Reading a minibinder interface with orotate phosphoribosyltransferase

A phenylalanine lay at the heart of the binding site, in an arginine-rich loop of the target, orotate phosphoribosyltransferase from Thermotoga sp. Facing it was a minibinder of 90 residues.

Target sequence: MIKEILEKTGALMEGHFILSSGKHSSRYVQCARLFEFPEYGDIVGEELAKLLRKYDVETVVGPAMGGVILSYVVARYLKARSLFAERENGVMKLRRGFFVRPGEKAAVVEDVVTTGGSVKEVIELLKEYGANVVCVGSIIDRSGGKVDFGVPFESLLKLDLPVYDPEDCPLCKQGIPAEKPGSRGLK

Starting binder sequence: QIVNWARVVKRQLEDVGRRAREAKAAGDYDRLEDLEAEYFGLAAGLLQVVEALMREMERRYGGNYNPAQREAYEALQAMRALLRAILASQ

Computed backbone of the complex, before any changes:
């Protein structure tokens, strides 16, 4: 169900893609495309909330921008507060008057976890406030199991996204034309 | 921990206040208006939490605080006084 929704919305695509790094892949992920469709974004956010319900979450926090809408939908189904963290001069912060209470139970959510760097920064930020980070959630886990947040991590879909140098790309060797994701006929 | 929390949120409040003063000095009155709203909104939200934490400590301990609890309660008292003064200046 989740994978089918991601494919239907264009959030997950199969093909031959040139990534912004210049590397090639047979898969492309852009979860922002999911949220073009509020009815599907709502379904996906509710399913993530179900995975997190057991952690008794009081506040859901997502890093901007990818986690903003997701944190709102998840928090709505958990009946929790929704916040987002954003960078100020490269440093992850709670801005706009946002704060958390000491001991507040928080979940950190992200649309896609690859290295987990942004999620780790939000965890450290919330710990600085004395919050109790009880779990992490994501729609997609691309980490290959190589990330440890120090708390439980729940995801709706574990996904392998192969990345190739153009010189060694098996899709190029097959003669499949490469394209830039989301730039049909441009580059 | 309450003492650490009080330090962190006080710095957050001071930063917003500093930015409001900078906007005023620059004549950026739209930005000043937004920052003042953030400043007083943050102060009001923090005051509610501070007062709730103080009531919980009073209920739980009845004023019989060990040294760590006394430090936390005194940090909350100082914060309450600061926040009340800020809101009164509004």

All structures and binding outcomes here were a computer model's predictions about the interface, not measurements.

At the start, the binder's first helix reached the target's helical residues Glu128 and Tyr129, along with part of the loop running from Leu94 to Pro102. Its second helix lay along that loop and covered the phenylalanine, Phe99. Each mutant was made from the best design so far, called the baseline, and compared with it.

Changing binder asparagine 4 to tyrosine made the modelled interaction far weaker. The asparagine, in the first helix, had formed a hydrogen bond to the backbone of target Glu128. A long aromatic side chain may have been unable to replace that close polar contact, but the mutant could not be placed reliably on the target. Asn4 stayed.

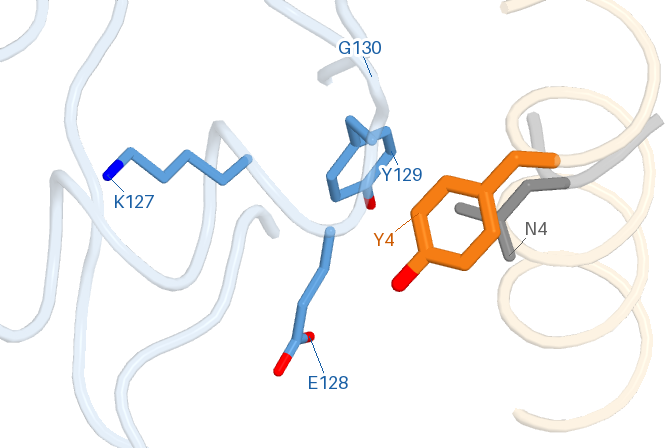
Binder asparagine 4 to tyrosine, with the old side chain in gray, the new one in orange, and target Lys127, Glu128, Tyr129 and Gly130 in blue. Here and below, any dashes link polar atoms that lie close in one sampled model; some don't hold up in repeat predictions, and the text doesn't count them.

In the binder's second helix, leucine 42 to glutamine ranked far lower than the baseline and was dropped. Leucine had rested against target Gly97 and Phe99, whereas glutamine gave no dependable bound structure. A polar amide was probably a poor match for a spot where it would have to shed water beside an aromatic ring.

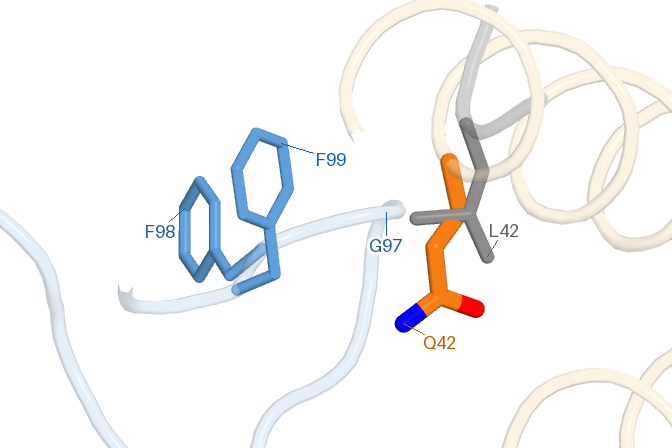
Binder leucine 42 to glutamine, with target Gly97, Phe98 and Phe99.

At the same binder position, leucine 42 to phenylalanine was computed to be strongly unfavorable. The arrangement of the complex was again uncertain, and leucine remained. Since phenylalanine is also hydrophobic, the surface at target Gly97 and Phe99 seemed to select for size and shape as well as nonpolar character.

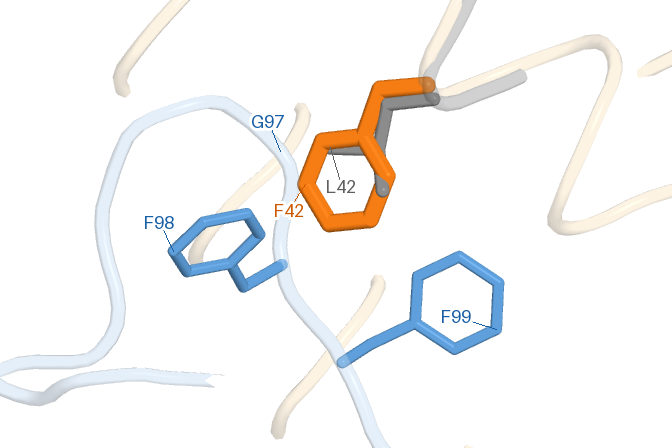
Binder leucine 42 to phenylalanine, beside target Gly97, Phe98 and Phe99.

With binder alanine 52 changed to glutamate, the modelled interaction got stronger. Alanine, in the second helix, had made no consistent contact with the target, while glutamate just reached target Arg101. Opposite charges attract even without close packing, which may explain the gain from so light a touch. Glu52 entered the baseline.

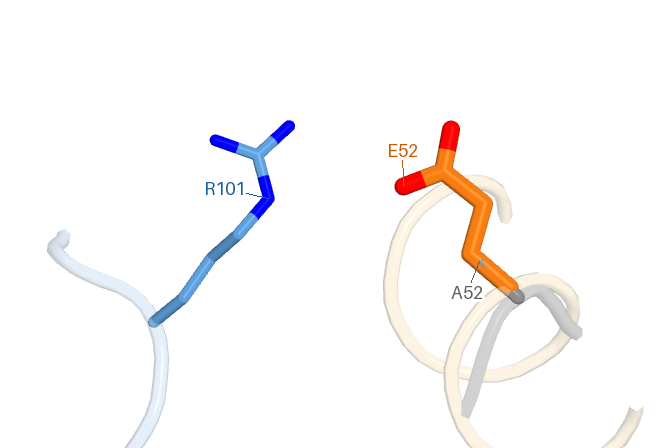
Binder alanine 52 to glutamate, with target Arg101.

On this new baseline, binder leucine 42 to phenylalanine ranked far lower once more. Leucine's packing against the target loop gave way to a complex too uncertain to interpret. The added glutamate evidently did not compensate for the larger ring, and Leu42 was kept.

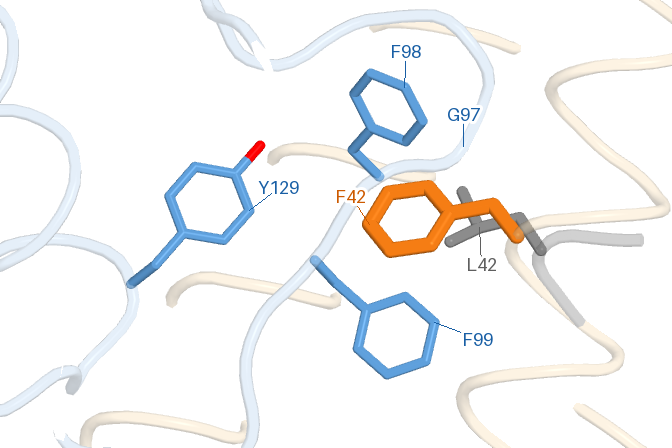
Binder leucine 42 to phenylalanine, with target Gly97, Phe98, Phe99 and Tyr129.

One helical turn along the binder, leucine 46 to tryptophan greatly weakened the modelled interaction. Leucine had lain against target Phe99, and no trustworthy placement emerged for the mutant. The bulky indole may have kept the second helix from settling onto the loop. The edit was discarded.

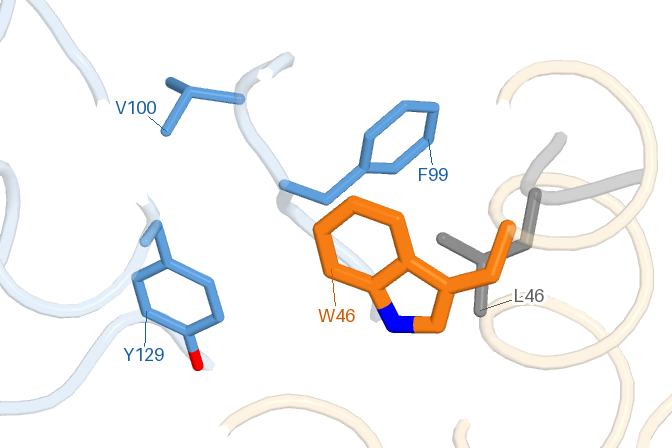
Binder leucine 46 to tryptophan, near target Phe99, Val100 and Tyr129.

The edit of binder valine 49 to alanine was computed to be favorable. Both side chains sat against target Phe99 and Arg101, so the contacts alone did not explain the gain. Alanine suits a helix better than the beta-branched valine does, and its smaller size may also have eased the fit of the second helix. Ala49 joined Glu52 in the baseline.

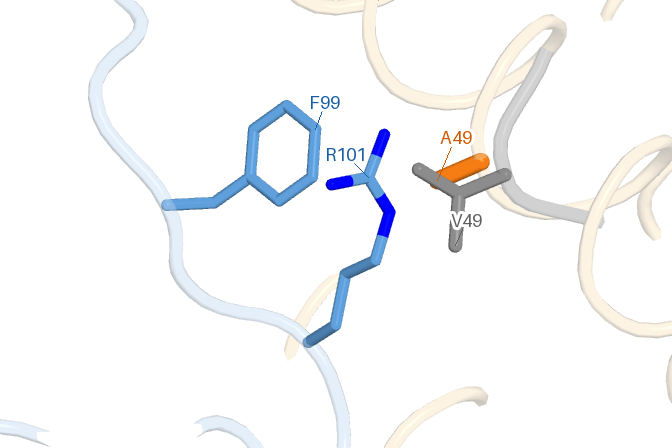
Binder valine 49 to alanine, with target Phe99 and Arg101.

Back in the binder's first helix, valine 8 to methionine ranked lower. In the baseline, valine leaned on target Tyr129. Methionine touched both Tyr129 and Glu128, but the hydrogen bond from binder Asn4 to the backbone of target Glu128 disappeared. The longer side chain seemed to gain packing at its neighbor's expense, and Val8 stayed.

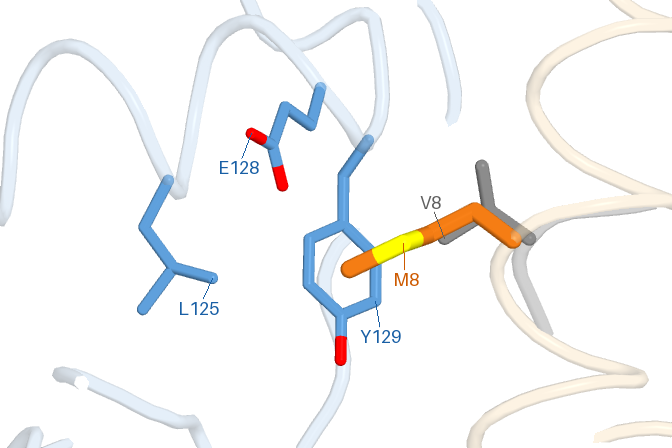
Binder valine 8 to methionine, with target Leu125, Glu128 and Tyr129.

The modelled interaction became much weaker on changing binder tryptophan 5 to isoleucine. From the first helix, tryptophan had spanned target Phe99, Arg101, Pro102 and Tyr129 while hydrogen bonding to the backbone of Val100. Isoleucine has neither the broad ring nor its NH donor, a likely reason why the mutant had no well-defined position on the target. Trp5 was retained.

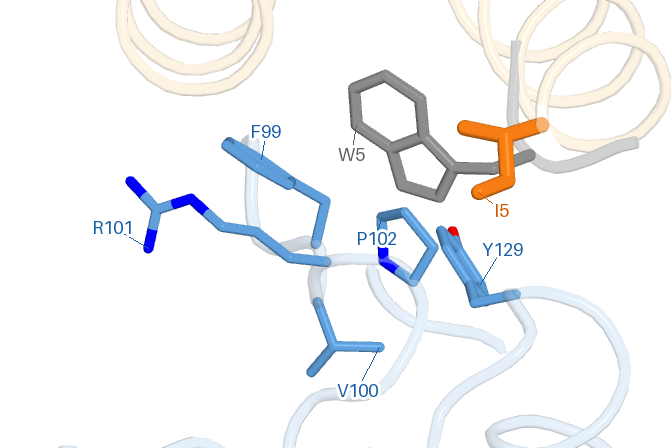
Binder tryptophan 5 to isoleucine, overlaid on the earlier design's pose, with target Phe99, Val100, Arg101, Pro102 and Tyr129.

Changing binder leucine 53 to tyrosine, in the second helix, was computed to be unfavorable. Leucine had contacted target Pro102, and tyrosine reached Arg101 as well. Elsewhere, binder Arg19 came near target Lys93, another positive charge. That repulsion may have offset the extra packing, and the baseline stood.

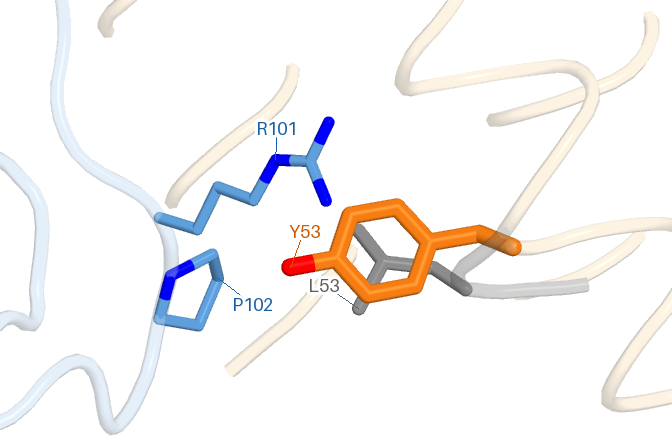
Binder leucine 53 to tyrosine, with target Arg101 and Pro102.

Reversing a charge in the binder's first helix, arginine 19 to glutamate, strengthened the modelled interaction. In the baseline, arginine formed a salt bridge with target Glu88 but sat near the positive Arg95. Glutamate swapped these relationships, pairing with Arg95 while lying near the negative Glu88. In addition, binder Glu38 gained packing and a salt bridge with target Arg95, and binder Asp15 was no longer close to target Glu88. These neighboring changes plausibly tipped the balance, and Glu19 was carried forward.

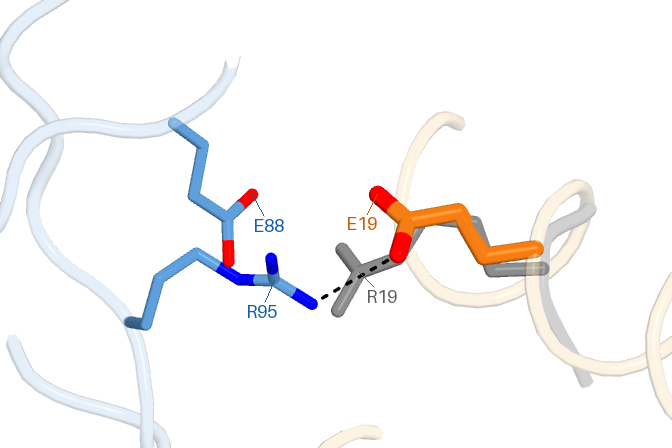
Binder arginine 19 to glutamate, with target Glu88 and Arg95.

At the binder's amino terminus, glutamine 1 to serine ranked about level with the baseline. Either residue only grazed target Pro102, so there was apparently little to gain or lose. The edit was not kept.

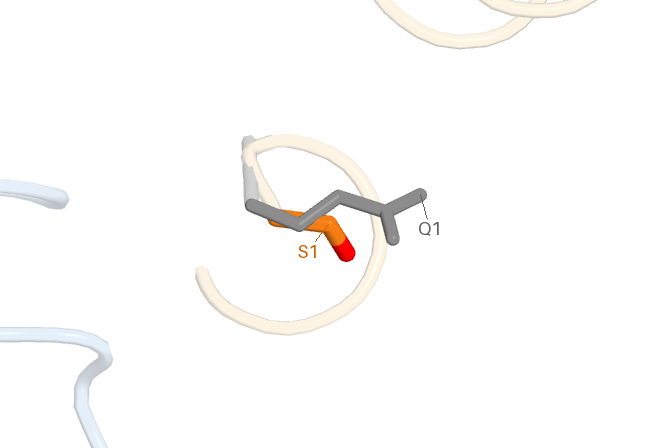
Binder glutamine 1 to serine, with no target residue close enough to be drawn.

Changing binder glutamate 56 to lysine left the modelled interaction essentially unchanged. Neither side chain held a lasting contact with the target from this part of the second helix, which probably explains why even a charge reversal mattered so little. Glu56 remained.

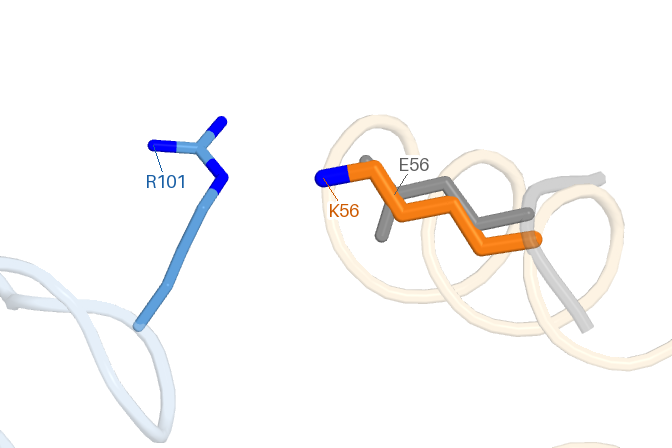
Binder glutamate 56 to lysine, with target Arg101.

A lower rank followed the edit of binder leucine 35 to glutamine, also in the second helix. Both residues merely brushed target Arg95, so the contacts offered no clear reason for the loss. Leucine was kept.

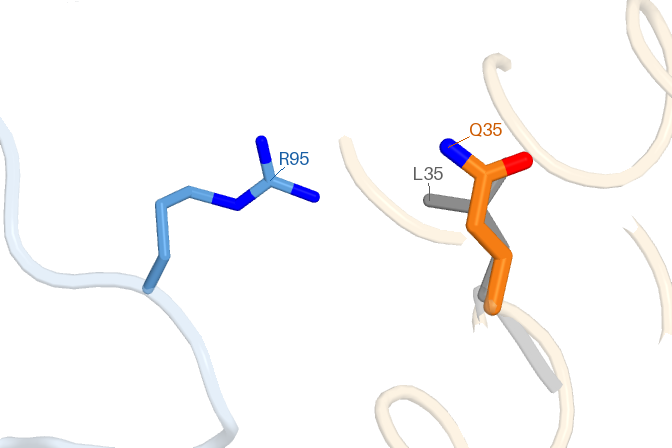
Binder leucine 35 to glutamine, with target Arg95.

Nearby in the binder, glutamate 38 to tyrosine was computed to be highly unfavorable. Glutamate had nestled against target Arg95 and Arg96, forming a salt bridge with the former and a hydrogen bond to the backbone of the latter. Tyrosine kept only the packing against Arg96. The carboxylate's polar contacts thus appeared central to this position, and the edit was set aside.

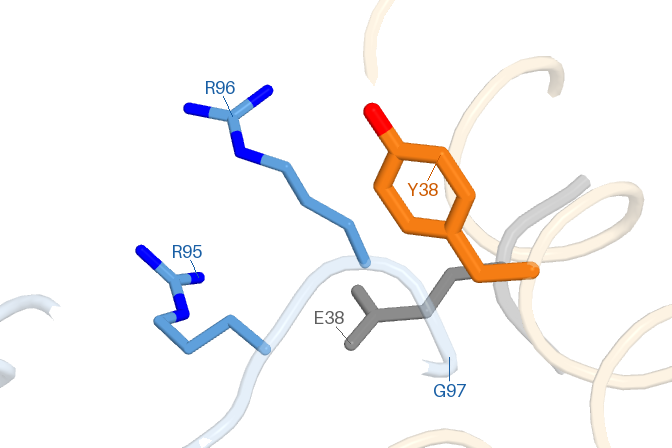
Binder glutamate 38 to tyrosine, with target Arg95, Arg96 and Gly97.

The best design overall carried three edits: alanine 52 to glutamate, valine 49 to alanine, and arginine 19 to glutamate. It ranked far higher than the start, and in its confidently predicted interface binder Glu52 formed a salt bridge with target Arg101.

Final binder sequence: QIVNWARVVKRQLEDVGREAREAKAAGDYDRLEDLEAEYFGLAAGLLQAVEELMREMERRYGGNYNPAQREAYEALQAMRALLRAILASQ

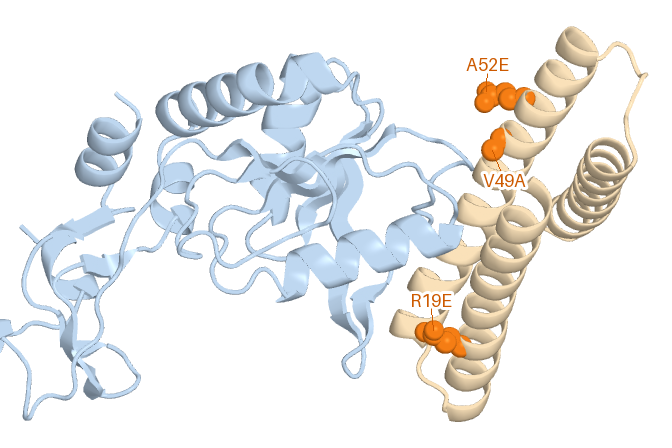
The whole final complex, with the target in pale blue, the binder in pale orange, and binder Glu19, Ala49 and Glu52 as orange spheres.

Taken together, the predictions favored a closely fitted nonpolar center. In the binder's first helix, that meant a broad tryptophan at position 5, linking the target loop to Tyr129, and a compact valine at 8. Binder Val9 and Gln12 also met target Tyr129, with Gln12 hydrogen bonding to the loop backbone too, although neither was varied. In the second helix, the preferred residues were leucines at 42, 46 and 53, against target Gly97, Phe99 and Pro102 respectively, and a small alanine at 49.

Around that center, the predictions favored binder Asn4 for its bond to the backbone of target Glu128, and acidic side chains facing the target's arginines: glutamates at binder positions 19 and 38 for Arg95, and at 52 for Arg101. They argued against aromatic replacements at binder positions 4, 38, 42, 46 and 53, glutamine at 35 or 42, methionine at 8, and isoleucine in place of the tryptophan at 5.